Mutations in a minibinder against a Bacteroidales TPM domain-containing protein

The target was a TPM domain-containing protein from Bacteroidales, or possibly one domain of it: MITEKQKEAVKELCQYVDNFCKENNLSAFMSVAASEDHPDGLEQIAGSIITGKTEHIVGSISGVVKANKNVYILLSMGLMQAYTRKADINTIPFDENLNMN

The starting design was an 88-residue minibinder: SYINIFPVKNRFTFEQAKLFVRMAVRNASKFFSDDDELVEKVLKVMVAVVKSDGFEAEAEFDKEKRIVVVRVKRGDEKVELTFKLKQN

Modelled complex:
Amino acid sequence: MITEKQKEAVKELCQYVDNFCKENNLSAFMSVAASEDHPDGLEQIAGSIITGKTEHIVGSISGVVKANKNVYILLSMGLMQAYTRKADINTIPFDENLNMN
Amino acid sequence: SYINIFPVKNRFTFEQAKLFVRMAVRNASKFFSDDDELVEKVLKVMVAVVKSDGFEAEAEFDKEKRIVVVRVKRGDEKVELTFKLKQN
Repeated sequence: MITEKQKEAVKELCQYVDNFCKENNLSAFMSVAASEDHPDGLEQIAGSIITGKTEHIVGSISGVVKANKNVYILLSMGLMQAYTRKADINTIPFDENLNMN
Repeated sequence: SYINIFPVKNRFTFEQAKLFVRMAVRNASKFFSDDDELVEKVLKVMVAVVKSDGFEAEAEFDKEKRIVVVRVKRGDEKVELTFKLKQN
């Protein structure tokens, strides 16, 4: 069972990185999760941030994907999983706009 | 700037698991068919993702025949999917 401490850690990390990037004029996308394996499926609390200029973020992702095929595999698998689960995504009770905690 | 914090439930139905497998193998064929080690790595990650959703899963890659076989099972539902890799 994912703990309240782990949930707060995800939140705190996201807030820290967002503030750090703003203070240093950096552009970033980050995805982080607390996870727990179960026999019948994976449970996660995920956090993400997008900060700075979108075109700079796109450029940095493009560069890392070109330089490291492991990053390509990771991102493409995540996209494929998300598209396969579009009905499940539509049932997640989060605002379409960002929810900042 | 945007911060999202949300619960994620990674649960495929059996049909979604089959679709995910087809997509992952096609991706390996399209981009990595000339690098058997990368194909194997894609298959390993794909199997791990399917297993994380509560399935039993395995993949075999016959490099000489360029054939991938993927088996997925959960309870009474099971399938064997066979793919011929694209050549570049």

The site combined an exposed strand with a helical face. The binder's first strand paired with the backbone of target Gln44, Ala46, Ser48 and Ile50, while its two helices covered target Tyr72, Ile73, Met77 and Met80, with Gln81, Thr84 and Arg85 further along. All structures and effects were computed, and none was measured in a laboratory. Each variant was compared with its parent, the best design up to that point.

Phe6Glu, in the first strand, left predicted binding about the same. The phenylalanine had lain against target Ala46 and bonded to its backbone, whereas glutamate only grazed target Gln44 and Ile45. Binder Ile5 took over the Ala46 contacts, suggesting that the strand compensated by shifting. The mutation was not kept.

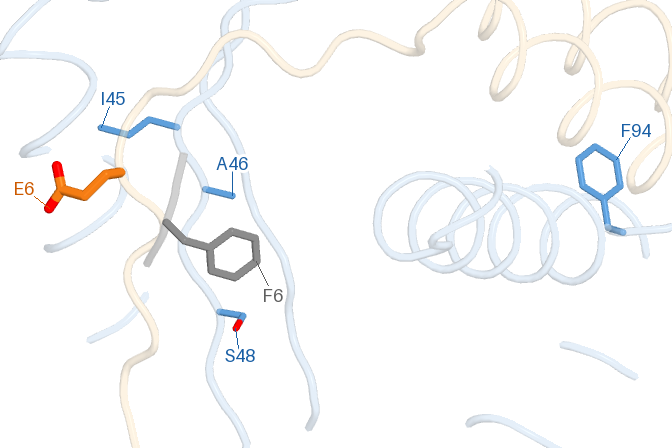
Phe6Glu, with the old side chain in gray, the new one in orange and target Ile45, Ala46, Ser48 and Phe94 in blue. Here and below, any dashes link polar atoms that lie close in one sampled model; the text follows the consensus of the predictions, so the two can differ.

Phe12Val + Phe32Tyr, both in loops, also made little difference to predicted binding and was set aside. Valine still reached target Arg85 but gave up the ring's contacts with Gln81 and Thr84. Tyrosine met target Tyr72, as phenylalanine had.

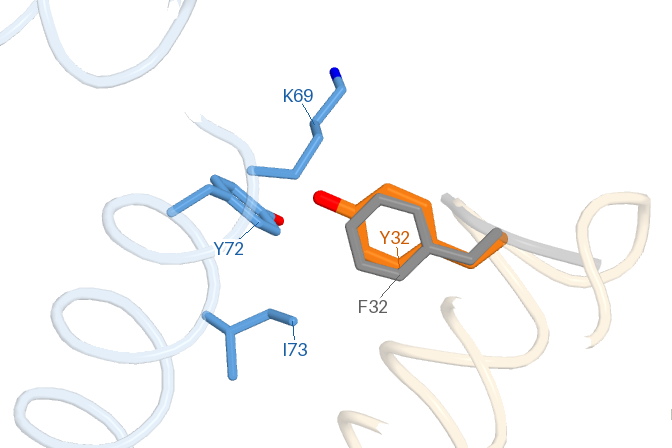
Phe32Tyr beside target Lys69, Tyr72 and Ile73.

Asp53Glu, in the second helix, was predicted to boost binding greatly and became the parent. Glutamate preserved the salt bridge to target Arg85 and added a hydrogen bond to target Gln81, while binder Ser52 settled against target Leu42. The extra methylene probably let the carboxylate reach both polar partners.

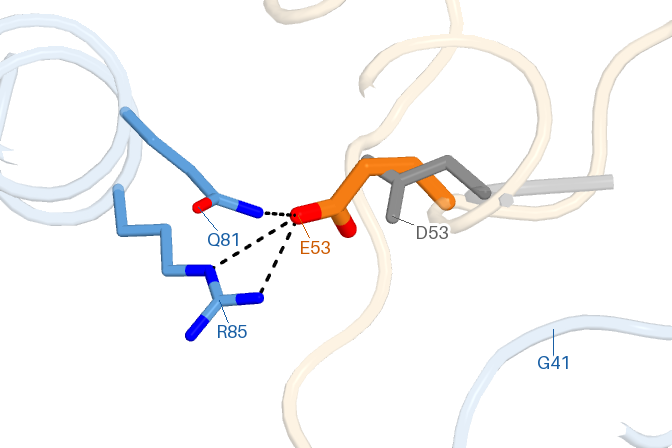
Asp53Glu with target Gly41, Gln81 and Arg85.

Phe12Asp diminished predicted binding and was dropped. Aspartate formed a salt bridge with target Arg85 in place of the ring's broad contact with Gln81, Thor84 and Arg85. Since valine had been tolerated in an earlier pair, the cost may have come from placing a charge here as well as from losing the ring.

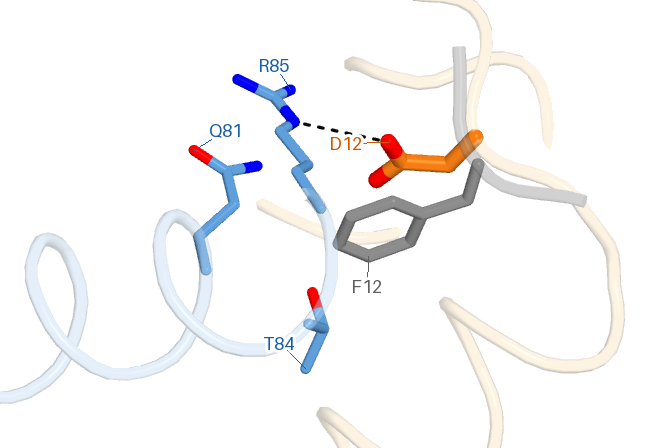
Phe12Asp facing target Gln81, Thr84 and Arg85.

Phe12Tyr + Leu81Lys was also predicted to diminish binding, so the parent stood. Tyrosine retained the ring's contacts and added a hydrogen bond to the backbone of target Gln81, but binder Met46 lost touch with target Met77. Binder position 81, in the fourth strand, had no stable target contact before or after. Lysine there may have disturbed the binder's fold, although the two effects were not separated.

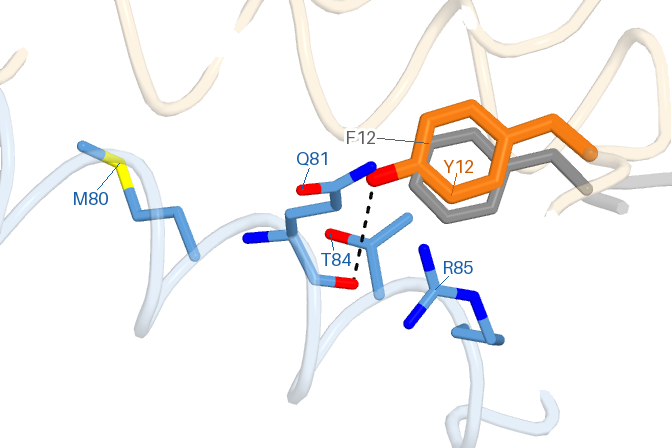
Phe12Tyr with target Met80, Gln81, Thor84 and Arg85.

With Phe20Ser, in the first helix, predicted binding diminished sharply, and the variant was discarded. The phenylalanine had rested among target Met77, Met80, Gln81 and Thr84. The serine variant could not be placed reliably on the target, presumably because a small polar side chain left this largely nonpolar patch unfilled.

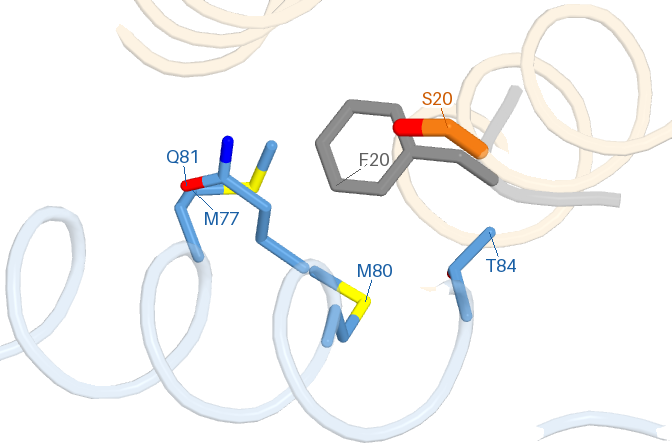
Phe20Ser and target Met77, Met80, Gln81 and Thr84.

Tyr2Glu + Ile5Phe had no clear effect on predicted binding and was not retained. Both lay in the first strand, where position 2 only skimmed target Ser48 to Ile50 with either side chain. Phenylalanine lost the isoleucine's contact with target Lys11, and binder Ile3 parted from target Cys14, at no evident net cost.

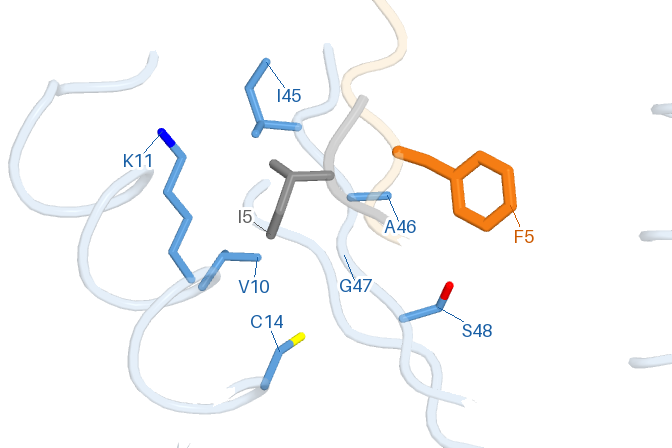
Ile5Phe among target Val10, Lys11, Cys14 and Ile45 to Ser48.

Tyr2Glu + Phe31Asp gave a large predicted boost to binding and was carried forward. Glu2 now paired with the backbone of target Ile50. In the first helix, Asp31 formed a hydrogen bond to target Tyr72, which phenylalanine had scarcely reached. The previous variant's neutral result hinted that Asp31 mattered, but neither mutation was tested alone.

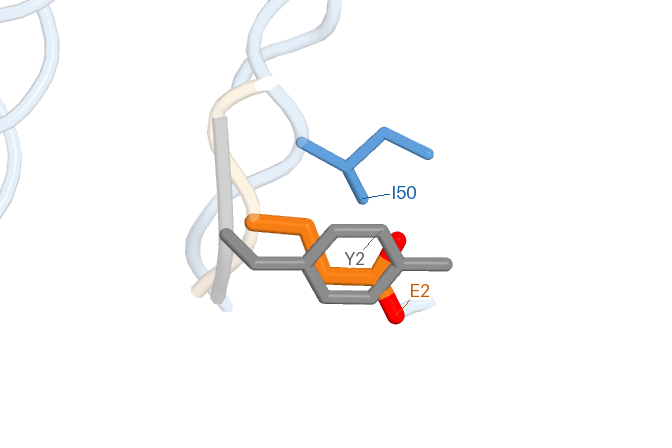
Tyr2Glu next to target Ile50.

Pro7Glu + Glu53Asp was predicted to diminish binding severely and was rejected. In the first strand, where proline had made only glancing contact, Glu7 lay against target Ile45 and Ile92 and bonded to the backbone of Asn90. Asp53 held the salt bridge to target Arg85 but lost the bond to Gln81. This fitted the earlier preference for glutamate, though Pro7Glu may have contributed.

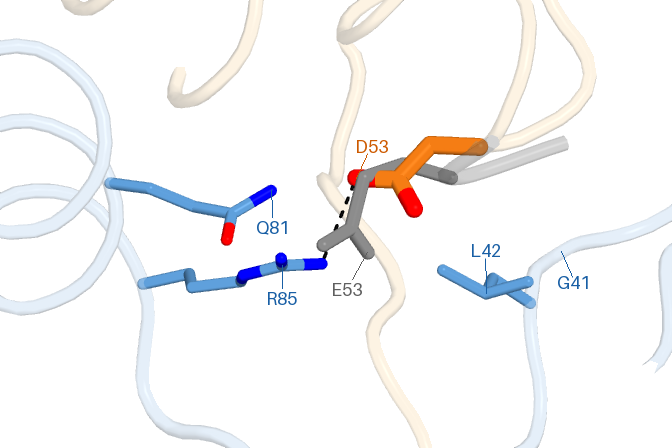
Glu53Asp with target Gly41, Leu42, Gln81 and Arg85.

Ala24Asp + Leu81Glu likewise diminished predicted binding greatly and was not kept. Position 24, in the first helix, touched target Met77 before and after, so the mutation put a carboxylate against a nonpolar side chain, probably at a cost in desolvation. Binder Asn27 also lost contact with target Met80. Glu81 made no lasting target contact but could have weakened the fold.

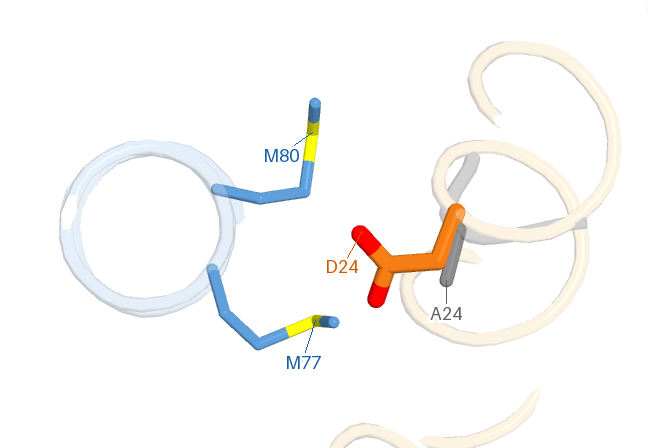
Ala24Asp beside target Met77 and Met80.

Asn4Leu, in the first strand, was predicted to diminish binding, leaving the parent in place. The backbone bond to target Ser48 survived. Further along, binder Asn10 gained contacts with target Leu42 and Arg85, while binder Val8 and Arg11 lost some of theirs with the target strand. These mixed changes did not clearly explain the result.

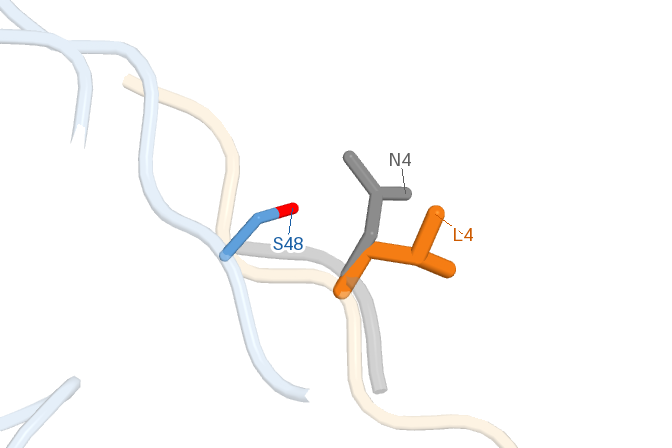
Asn4Leu opposite target Ser48.

Lys9Asp + Phe12Val diminished modelled binding steeply and was discarded. The first strand lost the lysine's contact with target Glu43, valine only brushed target Arg85, and binder Arg11 lost contacts with target Asp40 and Gly41. An aspartate near the acidic target Asp40 and Glu43 was a plausible cause, although valine's earlier tolerance had been seen in a different background.

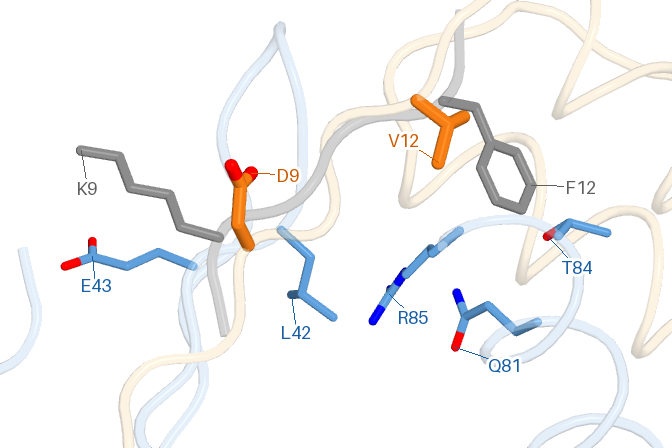
Lys9Asp + Phe12Val with target Leu42, Glu43, Gln81, Thr84 and Arg85.

For Asn4Tyr + Gly54His, the prediction was diminished binding, and the pair was dropped. Tyrosine maintained the backbone bond to target Ser48. In the loop after the second helix, histidine pressed against target Asp40 and Gly41, which glycine had hardly touched, and binder Arg11 lost contacts with both. Histidine may have crowded the arginine, but replacing Asn4 had already been unfavorable once.

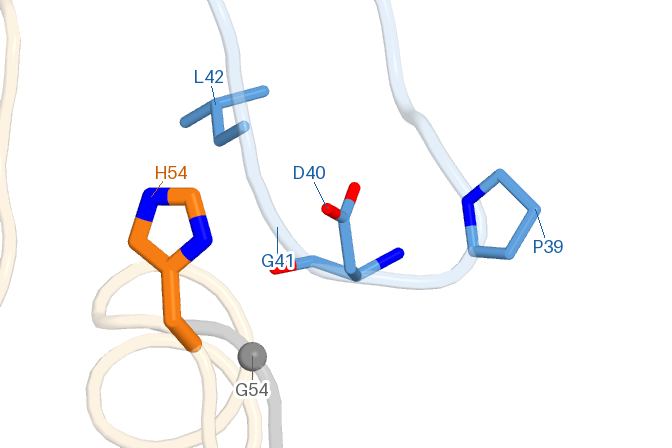
Gly54His near target Pro39, Asp40, Gly41 and Leu42.

Asn10Gln + Val42Trp was predicted to boost binding and became the new parent. At the end of the first strand, asparagine had leaned on target Arg85. The longer glutamine hydrogen-bonded to target Gln44, Gln81 and Arg85, and its backbone paired with Leu42. In the second helix, valine had touched only target Ile73, whereas tryptophan also spanned Tyr72, Ser76, Met77 and Met80. Either mutation or both could have supplied the gain, which came despite binder Phe20 leaving target Met77.

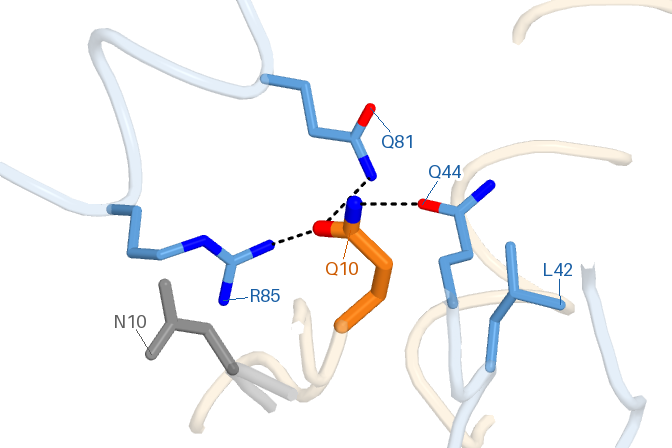
Asn10Gln among target Leu42, Gln44, Gln81 and Arg85.

Ser29Asn left predicted binding essentially unchanged and was not adopted. Neither side chain at this first-helix position engaged the target consistently.

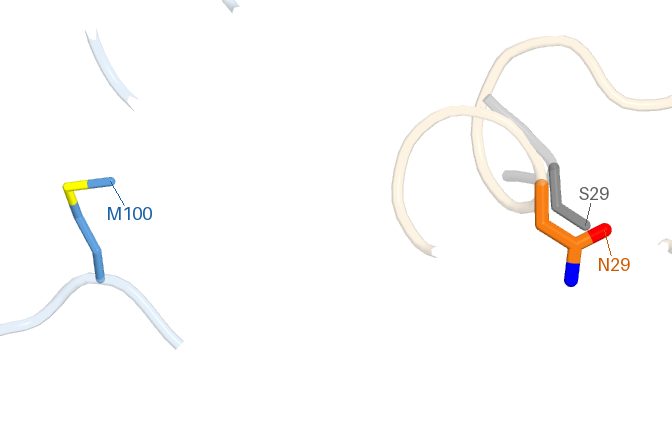
Ser29Asn shown with target Met100.

Glu15Leu, also in the first helix, was about neutral for predicted binding, so the parent remained. Leucine rested on target Ile89, which glutamate had only grazed, and other binder residues gained contacts with target Glu96 and Met100. These additions near the end of the target chain brought no evident benefit.

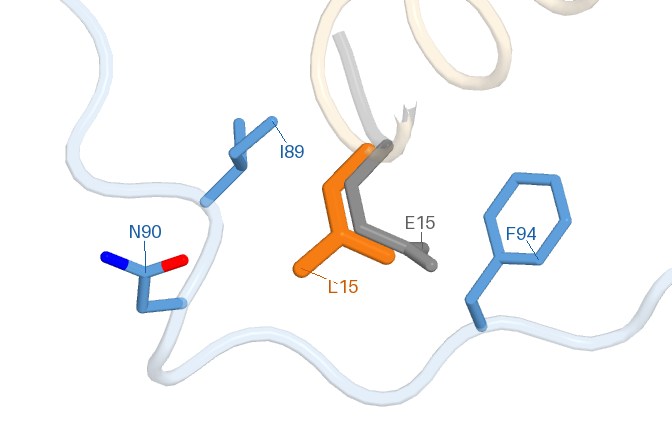
Glu15Leu with target Ile89, Asn90 and Phe94.

Arg11Glu, in the loop after the first strand, was predicted to diminish binding and was rejected. Arginine had formed a salt bridge with target Asp40. Glutamate put a negative charge beside the same aspartate, probably turning attraction into repulsion.

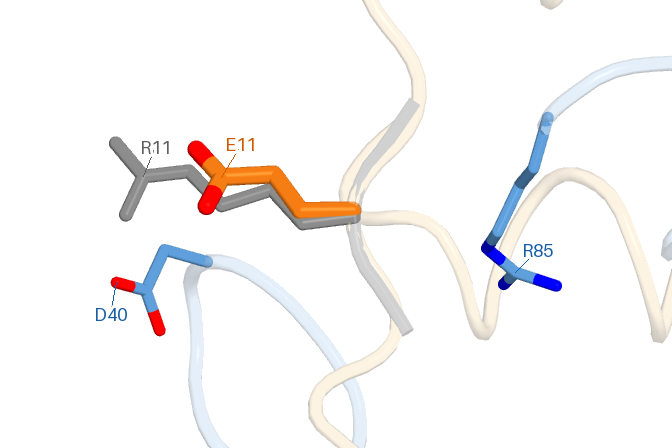
Arg11Glu with target Asp40 and Arg85.

Phe6Arg produced no appreciable change in predicted binding and was not kept. Arginine lost the ring's contact with target Ala46 but preserved the backbone bond. Together with the glutamate result, this suggested that the side chain here mattered little.

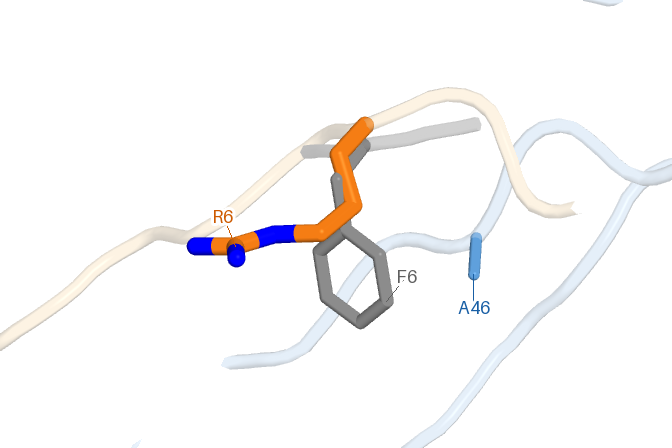
Phe6Arg opposite target Ala46.

Met23Leu + Lys41Phe diminished predicted binding and was set aside. In the first helix, leucine still touched target Tyr83 but no longer reached Met80. In the second, phenylalanine stayed on target Ile73 and replaced the lysine's hydrogen bond to Asn70 with simple contact. Binder Trp42 also lost target Tyr72, and any of these losses could have contributed.

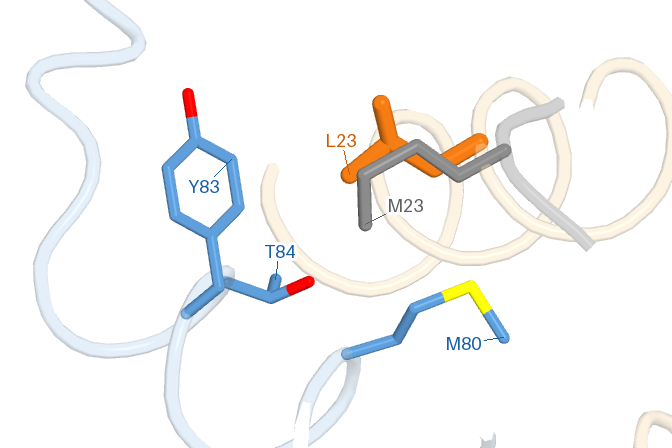
Met23Leu beside target Met80, Tyr83 and Thr84.

The best design overall carried Tyr2Glu + Asn10Gln + Phe31Asp + Val42Trp + Asp53Glu and was predicted to bind far better than the start: SEINIFPVKQRFTFEQAKLFVRMAVRNASKDFSDDDELVEKWLKVMVAVVKSEGFEAEAEFDKEKRIVVVRVKRGDEKVELTFKLKQN

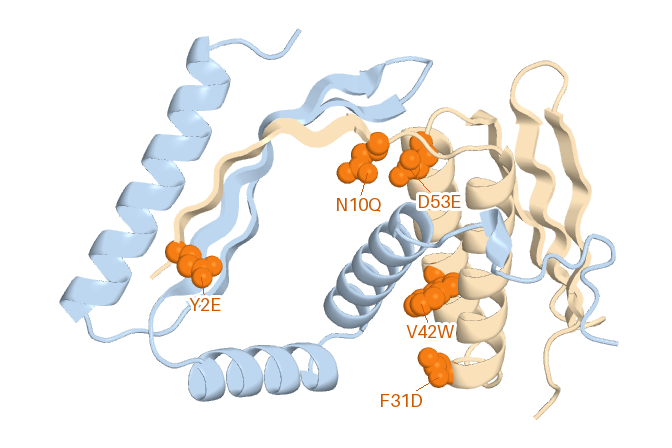
The final complex, with the target in pale blue, the binder in pale orange and side chains that differ from the start as orange spheres.

The predictions favored a binder that paired its first strand with the target backbone from Leu42 to Ile50 and covered the helical face around target Met77 and Met80 with nonpolar side chains. The aromatic ring at binder position 20 had the clearest support, with phenylalanine at 12, methionine at 23, alanine at 24 and tryptophan at 42 extending that surface in the best design. Around it, the predictions favored glutamate at 53 to reach target Gln81 and Arg85, and arginine at 11 to meet target Asp40. Binder Glu2 with Asp31, and Gln10 with Trp42, were supported only as pairs, while positions 6, 15 and 29 tolerated the mutations tried.

The predictions argued against serine at binder position 20, an acid at 11 or 12, the shorter aspartate at 53 and bulky replacements for Asn4. Less certainly, because the evidence came from paired mutations, they also disfavored an acid at 9 or 24, a charge at 81, histidine at 54, and leucine at 23 combined with phenylalanine at 41.